The target is a sulfotransferase from Gammaproteobacteria.

Target sequence: MLINFRFLIIGAGRGGTSLIAALLDSHPRLTVAFERFAKEYLMGQALSGQETLRFDVRADAFYQACIIEAGKYPEHFWGNKITTEQLHGLEQHNHVFPDQPVEVMEVFFNQVLAQQKLVFILRDGRTCVRSKMARTGQTLEIACERWLYSVRIYEFLSRHPRAICIRYESLLTDPVETLGSVCEFLGIRYDQAMLEGTQHSRMNPDYRYPGFDTSKLSLSEIPEGCERRLEKALRDCGYLYP

Starting minibinder sequence: DNKETWDRALEYYAEQFPDFLSPETREEVQKLLGALEDFPKLSEEELEKLFKKLQRIFFKDFDSE

A model of the two together, with the target as the first chain:
Amino acid sequence: MLINFRFLIIGAGRGGTSLIAALLDSHPRLTVAFERFAKEYLMGQALSGQETLRFDVRADAFYQACIIEAGKYPEHFWGNKITTEQLHGLEQHNHVFPDQPVEVMEVFFNQVLAQQKLVFILRDGRTCVRSKMARTGQTLEIACERWLYSVRIYEFLSRHPRAICIRYESLLTDPVETLGSVCEFLGIRYDQAMLEGTQHSRMNPDYRYPGFDTSKLSLSEIPEGCERRLEKALRDCGYLYP
Amino acid sequence: DNKETWDRALEYYAEQFPDFLSPETREEVQKLLGALEDFPKLSEEELEKLFKKLQRIFFKDFDSE
């Protein structure tokens, strides 16, 4: 029996994960879920008892729920989208059970998701943090720490044989080429219907846009202190020159 | 023991509440920490419920796309 859970989209909150998910979900051969089972299982909200704080319990519950859900769409490749903030819920294991440590990224991506392709989207931390602070009121420090965690995931996945890493900036400026690369990676033909996904009904109405809004790439009005806090990671990711 | 495990789980989020949280979020967290003042008297079920509330507060709205 083919496993119809084919891929997972990953990125920071406010890092373009909803946009890429909406574009791919608009493909006639794809169905893409938006953060399905992330709060329930990666963060443990639907689980009970202290065993649910364990990495293996959370990760297995998430995986099995995705497998079951994907089976409801037998004529489509099924994918899911999560944020690195939700993925961070698996890191709690090492704090709660320090005598039983887990290499979260290694086990999650290489063992739990051994059969899934991984699509990572990276956004310039300066614009990502600006969006986080404006959207949710989180502080500069929290927004920066959350983006920095996404960079750790990016660094792990950038060398991973079952991962493709794309740039939010490239998706906005060169959407056909960027989506073409993702489709080739997923083993499906490009379909121009995906370009209608910028106004997808599953996207938050506040950022639906006819076409690709490149104004979001502007480095004007970046939060004070943001670039200094993120400087090393921005350089390492190619957003700042040495 | 069961209470030590829940103590570590609560501590995990308590350590992630720096002074930079919004006043609204900080006030909400302080109410929950007040409930934890009776930690020795709380059942495992009550501790789990408080933990889940703290987790939701800490991550509220960060995933709203």

All structures and binding effects described here were computed, and none was measured.

The first variant combined the binder mutations L21->W and K52->R. L21, in a loop, only grazed target T139, while K52, in helix 3, lay against target Q45 and hydrogen-bonded to the backbone of Q45 and L47. The result was a predicted loss, so the starting sequence remained the working design. No reliable bound structure emerged, leaving the cause unclear.

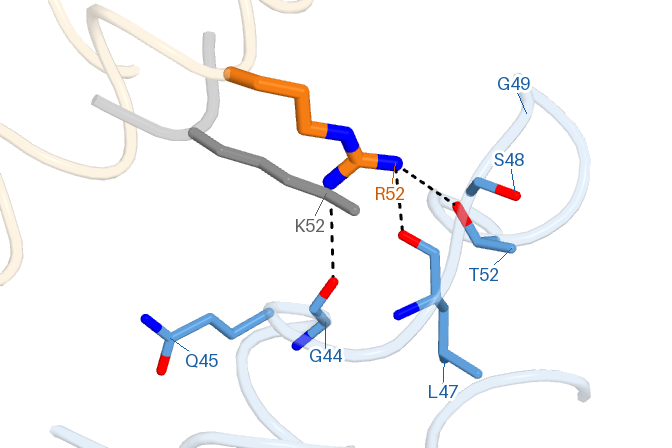
K52->R near target Q45 and L47, with the old side chain in gray, the new one in orange and target residues in blue. The close-ups each come from a single predicted structure, whose polar contacts are dashed; the discussion ignores those that don't recur across predictions.

A9->F and F62->P came next. A9, in helix 1, rested on target L53, and F62, in helix 3, lay against target M43, E85 and R146. The pair was predicted to be strongly deleterious, and the binder could not be placed with confidence. Phenylalanine may have been too bulky at position 9, or proline may have disturbed the helix while removing an aromatic contact.

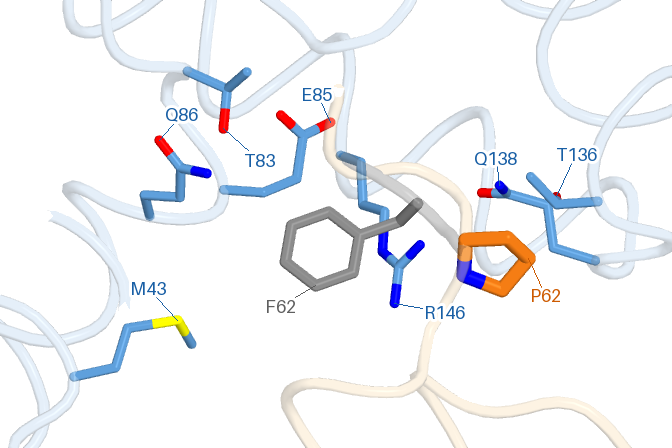
F62->P near target M43, E85 and R146.

E48->H and F58->Q both altered helix 3. E48 had touched target S48 and hydrogen-bonded to the backbone of G49, and F58 had made a backbone hydrogen bond to target R146. This variant ranked far worse and gave no dependable pose. Histidine may be a poor substitute for a carboxylate that accepts a backbone hydrogen bond, though F58->Q could also be responsible.

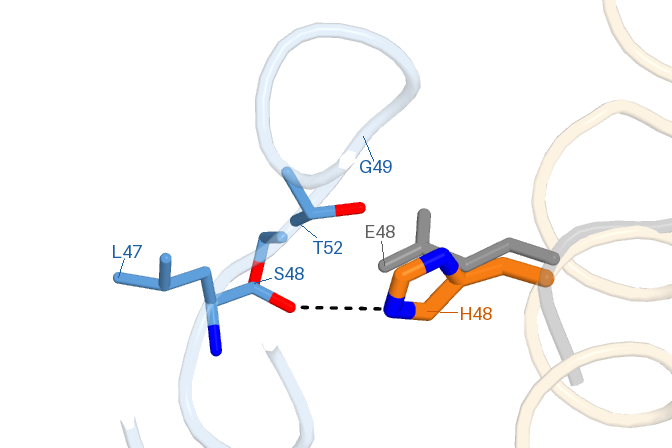
E48->H near target S48 and G49.

In the C-terminal tail, D63->Y was paired with E65->L. D63 had no stable target contact, whereas E65 touched target S18 and Y207 and made a backbone hydrogen bond to R14. A loss was predicted. Y63 lay against target E85 and hydrogen-bonded to its backbone, and L65 moved to target E35. These contacts apparently did not make up for those E65 had provided.

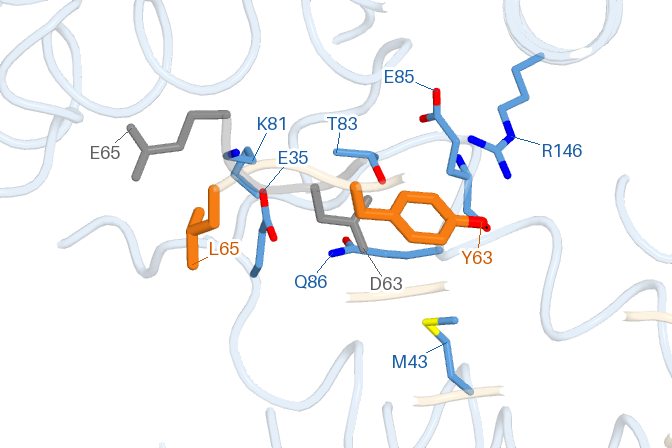
E65->L and D63->Y near target E35 and E85.

S22->V changed a loop residue with no lasting target contact, and F58->I changed the residue whose backbone bonded to target R146. Together they ranked worse. V22 stayed off the target, and I58 only brushed R146. Both new side chains are beta-branched, which may have altered the local backbone enough to cost that bond.

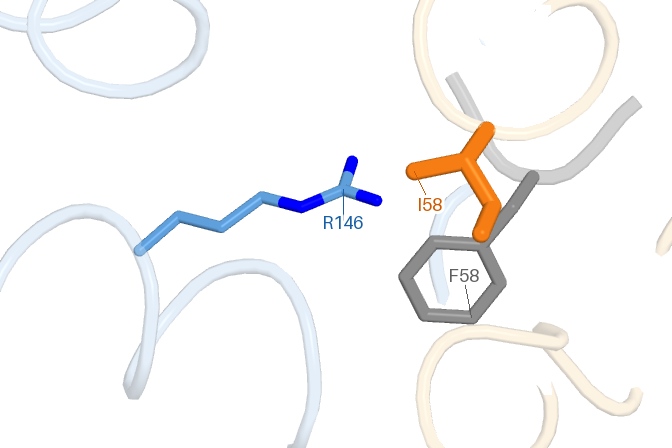
F58->I near target R146.

Another variant carried F59->W and E65->F. F59, in helix 3, had rested on target M43, and E65 had reached target R14, S18 and Y207. It was predicted to be deleterious. W59 touched target M43 and E85, and F65 touched S18 and M203, but the bond to R14 was gone. Binder Q55 also lost its hydrogen bond to target Q45, suggesting that the larger rings came at the expense of polar contacts.

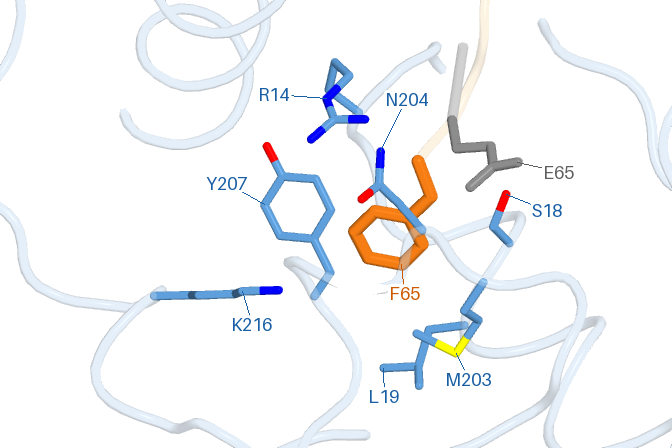
E65->F near target R14, S18, M203 and Y207.

P18->S replaced a loop proline lying on target I142, and E44->R reversed a helix 3 charge that barely reached target Q50. The outcome was a predicted loss. Neither new residue held a target contact, and the side-chain hydrogen bonds from binder N2 and T5 to target Q50 disappeared. Losing the small hydrophobic contact with I142 may have contributed.

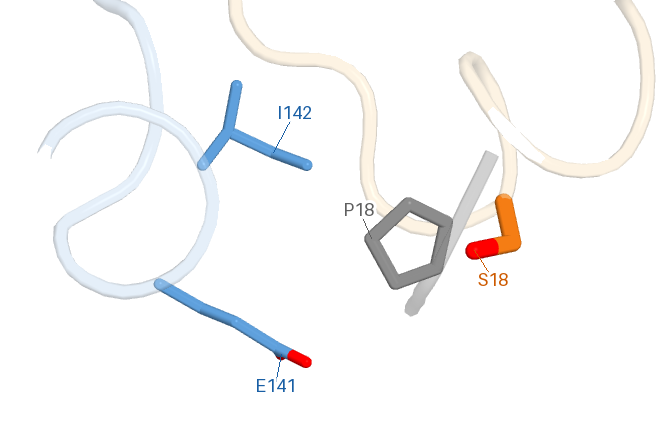
P18->S near target E141 and I142.

T5->E was tested with D61->I. T5, in helix 1, hydrogen-bonded to target Q50 and touched F97, while D61, in helix 3, only skimmed target T136. The variant brought a large predicted gain and became the working design. E5 kept the Q50 bond and lay against target V96 and F97, while I61 still hardly touched T136. The binder shifted, bringing its Y13 onto target M43, F59 onto Q45 and F62 onto Q138. Glutamate's longer reach or the removal of a charge at position 61 may have favored this pose, but neither mutation was tested alone.

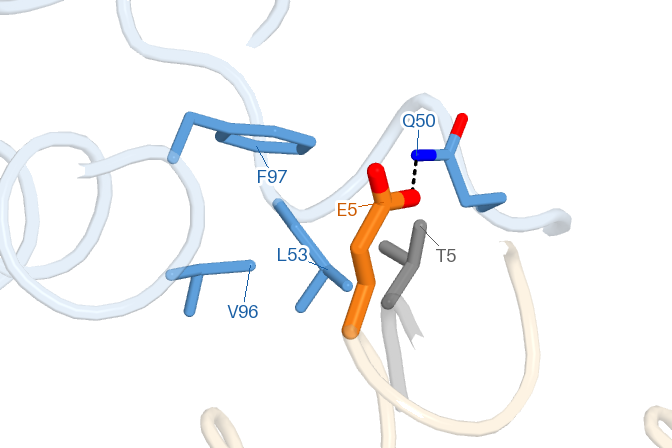
T5->E near target Q50, V96 and F97.

On this new background, Y12->W was combined with R56->A. Y12, in helix 1, hydrogen-bonded to target H88 and lay against H88, Q92 and H95, while R56, in helix 3, now barely met target Q45. The pair was predicted to be neutral and was not carried forward. W12 gave up the hydrogen bonding but extended its contact to target E91, and A56 made no stable contact. Broader ring contact may have balanced what was lost.

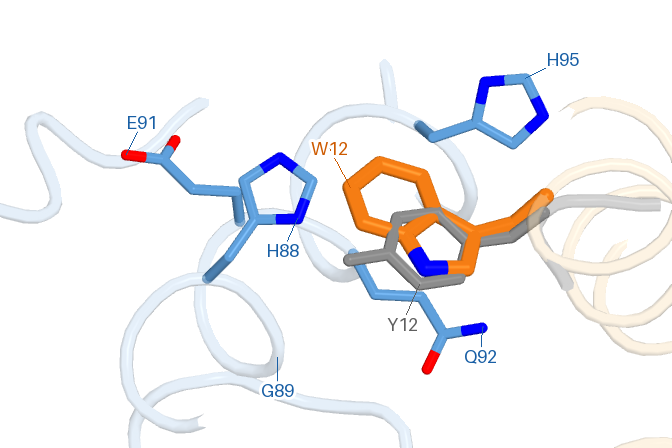
Y12->W near target H88, E91, Q92 and H95.

R56->T and I61->T replaced residues that only grazed target Q45 and T136, respectively. This variant ranked worse than the working design. T56 remained marginal, while T61 formed hydrogen bonds with target T136, Q138 and R146. However, binder D63 lost a salt bridge to target K39, and binder F62 left target Q138. Threonine also favors helices only weakly, so the added bonds may have come with a distorted helix 3.

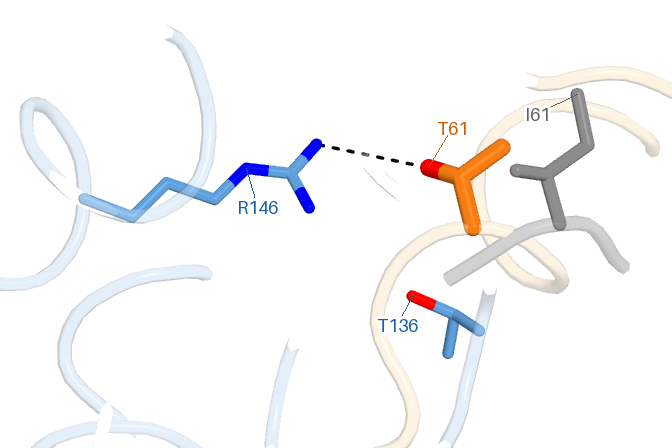
I61->T near target T136 and R146.

Q16->Y was then paired with S64->G. Q16, in helix 1, lightly touched target I142 and R146, and S64, in the tail, rested on target R135. A loss was predicted. Y16 made only slight contacts, while the G64 backbone hydrogen-bonded to target R14, R135 and Y207. Binder K52 lost its bond to the backbone of target Q45. The tyrosine may have added bulk without finding a useful surface.

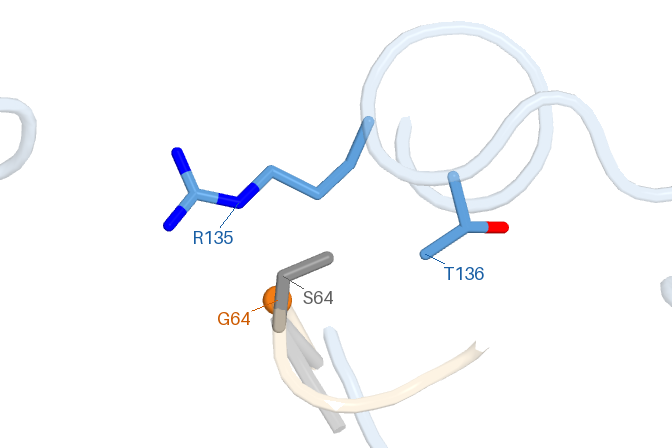
S64->G near target R135 and T136.

E48->Q and K52->H neutralized helix 3 residues that bonded to the target backbone, E48 at G49 and K52 at Q45 and L47. They were predicted to be strongly deleterious. Q48 still hydrogen-bonded to the backbone of target G49 and added L47, but H52 merely leaned on Q45. Histidine probably lacked lysine's reach to the backbone carbonyls, and losing the charge at position 48 may also have mattered.

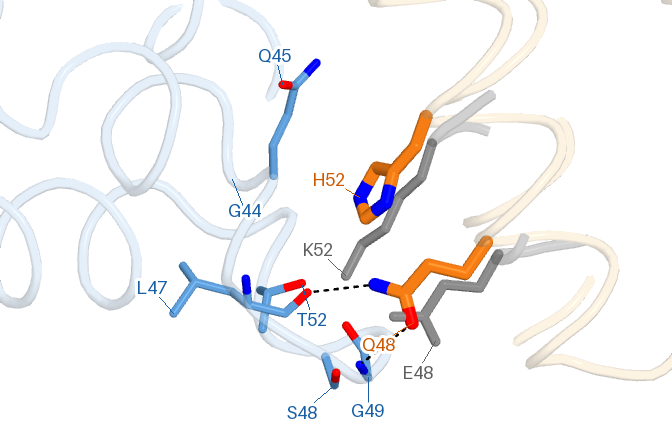
E48->Q and K52->H near target Q45, L47, S48 and G49.

D19->E lengthened a loop residue that barely reached target T139, and F62->R replaced the ring lying on target Q138 and R146. The predicted loss was large. E19 had no stable contact, and R62 placed its positive charge close to target R146. Trading ring contact for charge repulsion is the likelier explanation.

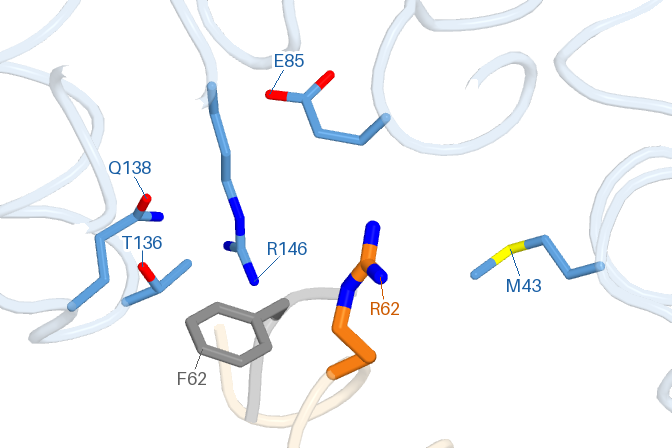
F62->R near target Q138 and R146.

E11->L and E48->N each removed an acid from the binder. E11, in helix 1, had brushed target H95, and E48 had bonded to the backbone of target G49. The variant ranked far worse, with no trustworthy bound structure. Every replacement of E48 had accompanied a large predicted loss, which suggests that glutamate's charge and length matter there, although each came with a second mutation.

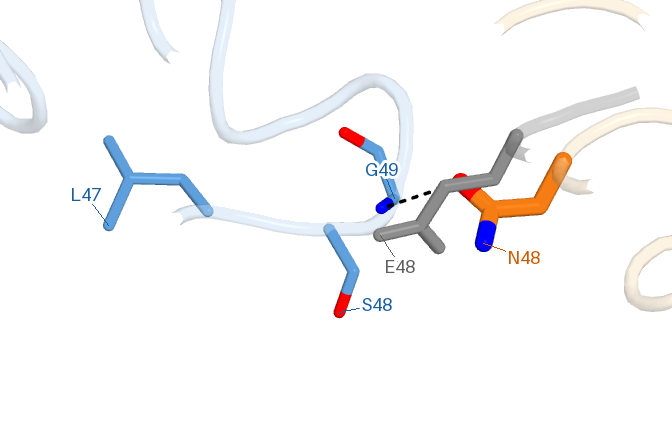
E48->N near target L47, S48 and G49.

Y12->W and S64->G were next tried together. In the working design, Y12 bonded to target H88 and touched Q92 and H95, and S64 rested on target R135. The combination was predicted to be beneficial and became the working design. W12 again spread across target H88, E91, Q92 and H95, and the G64 backbone bonded to target R14, although binder D63 lost its salt bridge to target K39. A broader ring and a more flexible tail may both have helped. Their earlier partners, R56->A and Q16->Y, could have masked a benefit, but neither mutation was isolated.

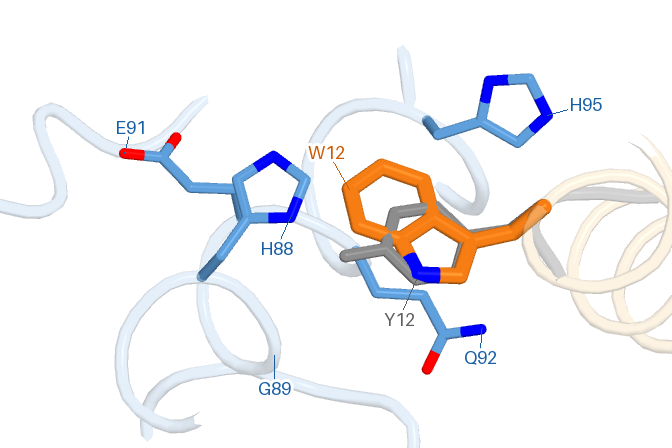
Y12->W near target H88, E91, Q92 and H95.

Q16->Y returned alongside F59->I. Q16 still only skimmed target I142 and R146, while F59 lay against target K39, M43 and Q45. This variant ranked worse. Y16 again made little contact, I59 touched the same residues as F59, and binder A9 lost a backbone hydrogen bond to target Q92. The contacts do not clearly explain the loss, though both variants containing Y16 fared poorly.

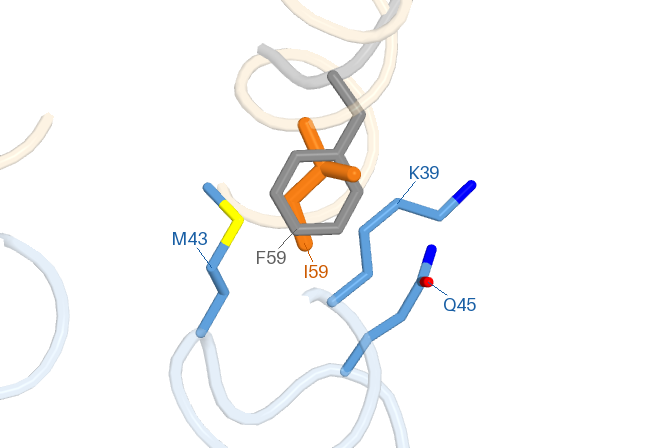
F59->I near target K39, M43 and Q45.

The best design overall carried T5->E, Y12->W, D61->I and S64->G. It ranked far better than the start, and its interface was predicted with confidence.

Final sequence: DNKEEWDRALEWYAEQFPDFLSPETREEVQKLLGALEDFPKLSEEELEKLFKKLQRIFFKIFDGE

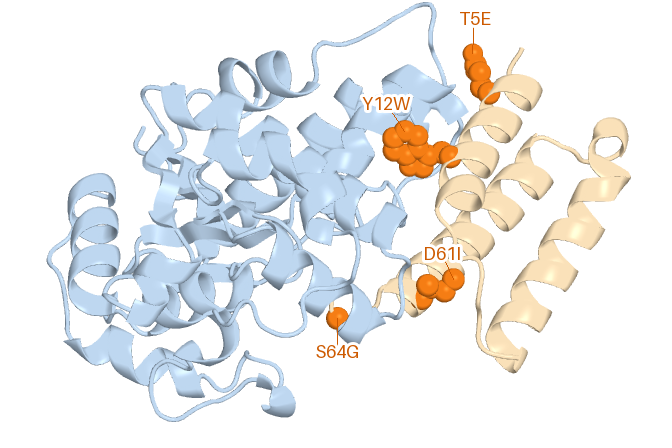
The final complex, with the target in pale blue, the binder in pale orange and side chains that differ from the start as orange spheres.

The predictions favor a binder that meets this target with helix 1, helix 3 and the tail, although paired mutations make each preference tentative. In helix 1, they favor glutamate at position 5 for target Q50, V96 and F97, and a broad aromatic ring at 12 against target H88, E91, Q92 and H95. Binder W6, a small A9 and F51 cover target L53, and binder P18 rests on target I142.

In helix 3, the favored arrangement keeps the long, charged E48 and K52 bonding to the target backbone at Q45, L47 and G49, with binder Q55 bonding to target M43 and Q45. It places phenylalanine at 59 against target K39, M43 and Q45, and at 62 against target Q138, I142 and R146, with isoleucine at 61. In the tail, glycine at 64 offers its backbone to target R14, and E65 forms salt bridges with target K132 and R146.

The predictions argue against replacing E48 or K52, putting proline or a positive charge at 62, making 65 hydrophobic, or placing tyrosine at 16. Extra hydrogen bonds did not by themselves improve the ranking, as several variants gained them while losing established contacts elsewhere.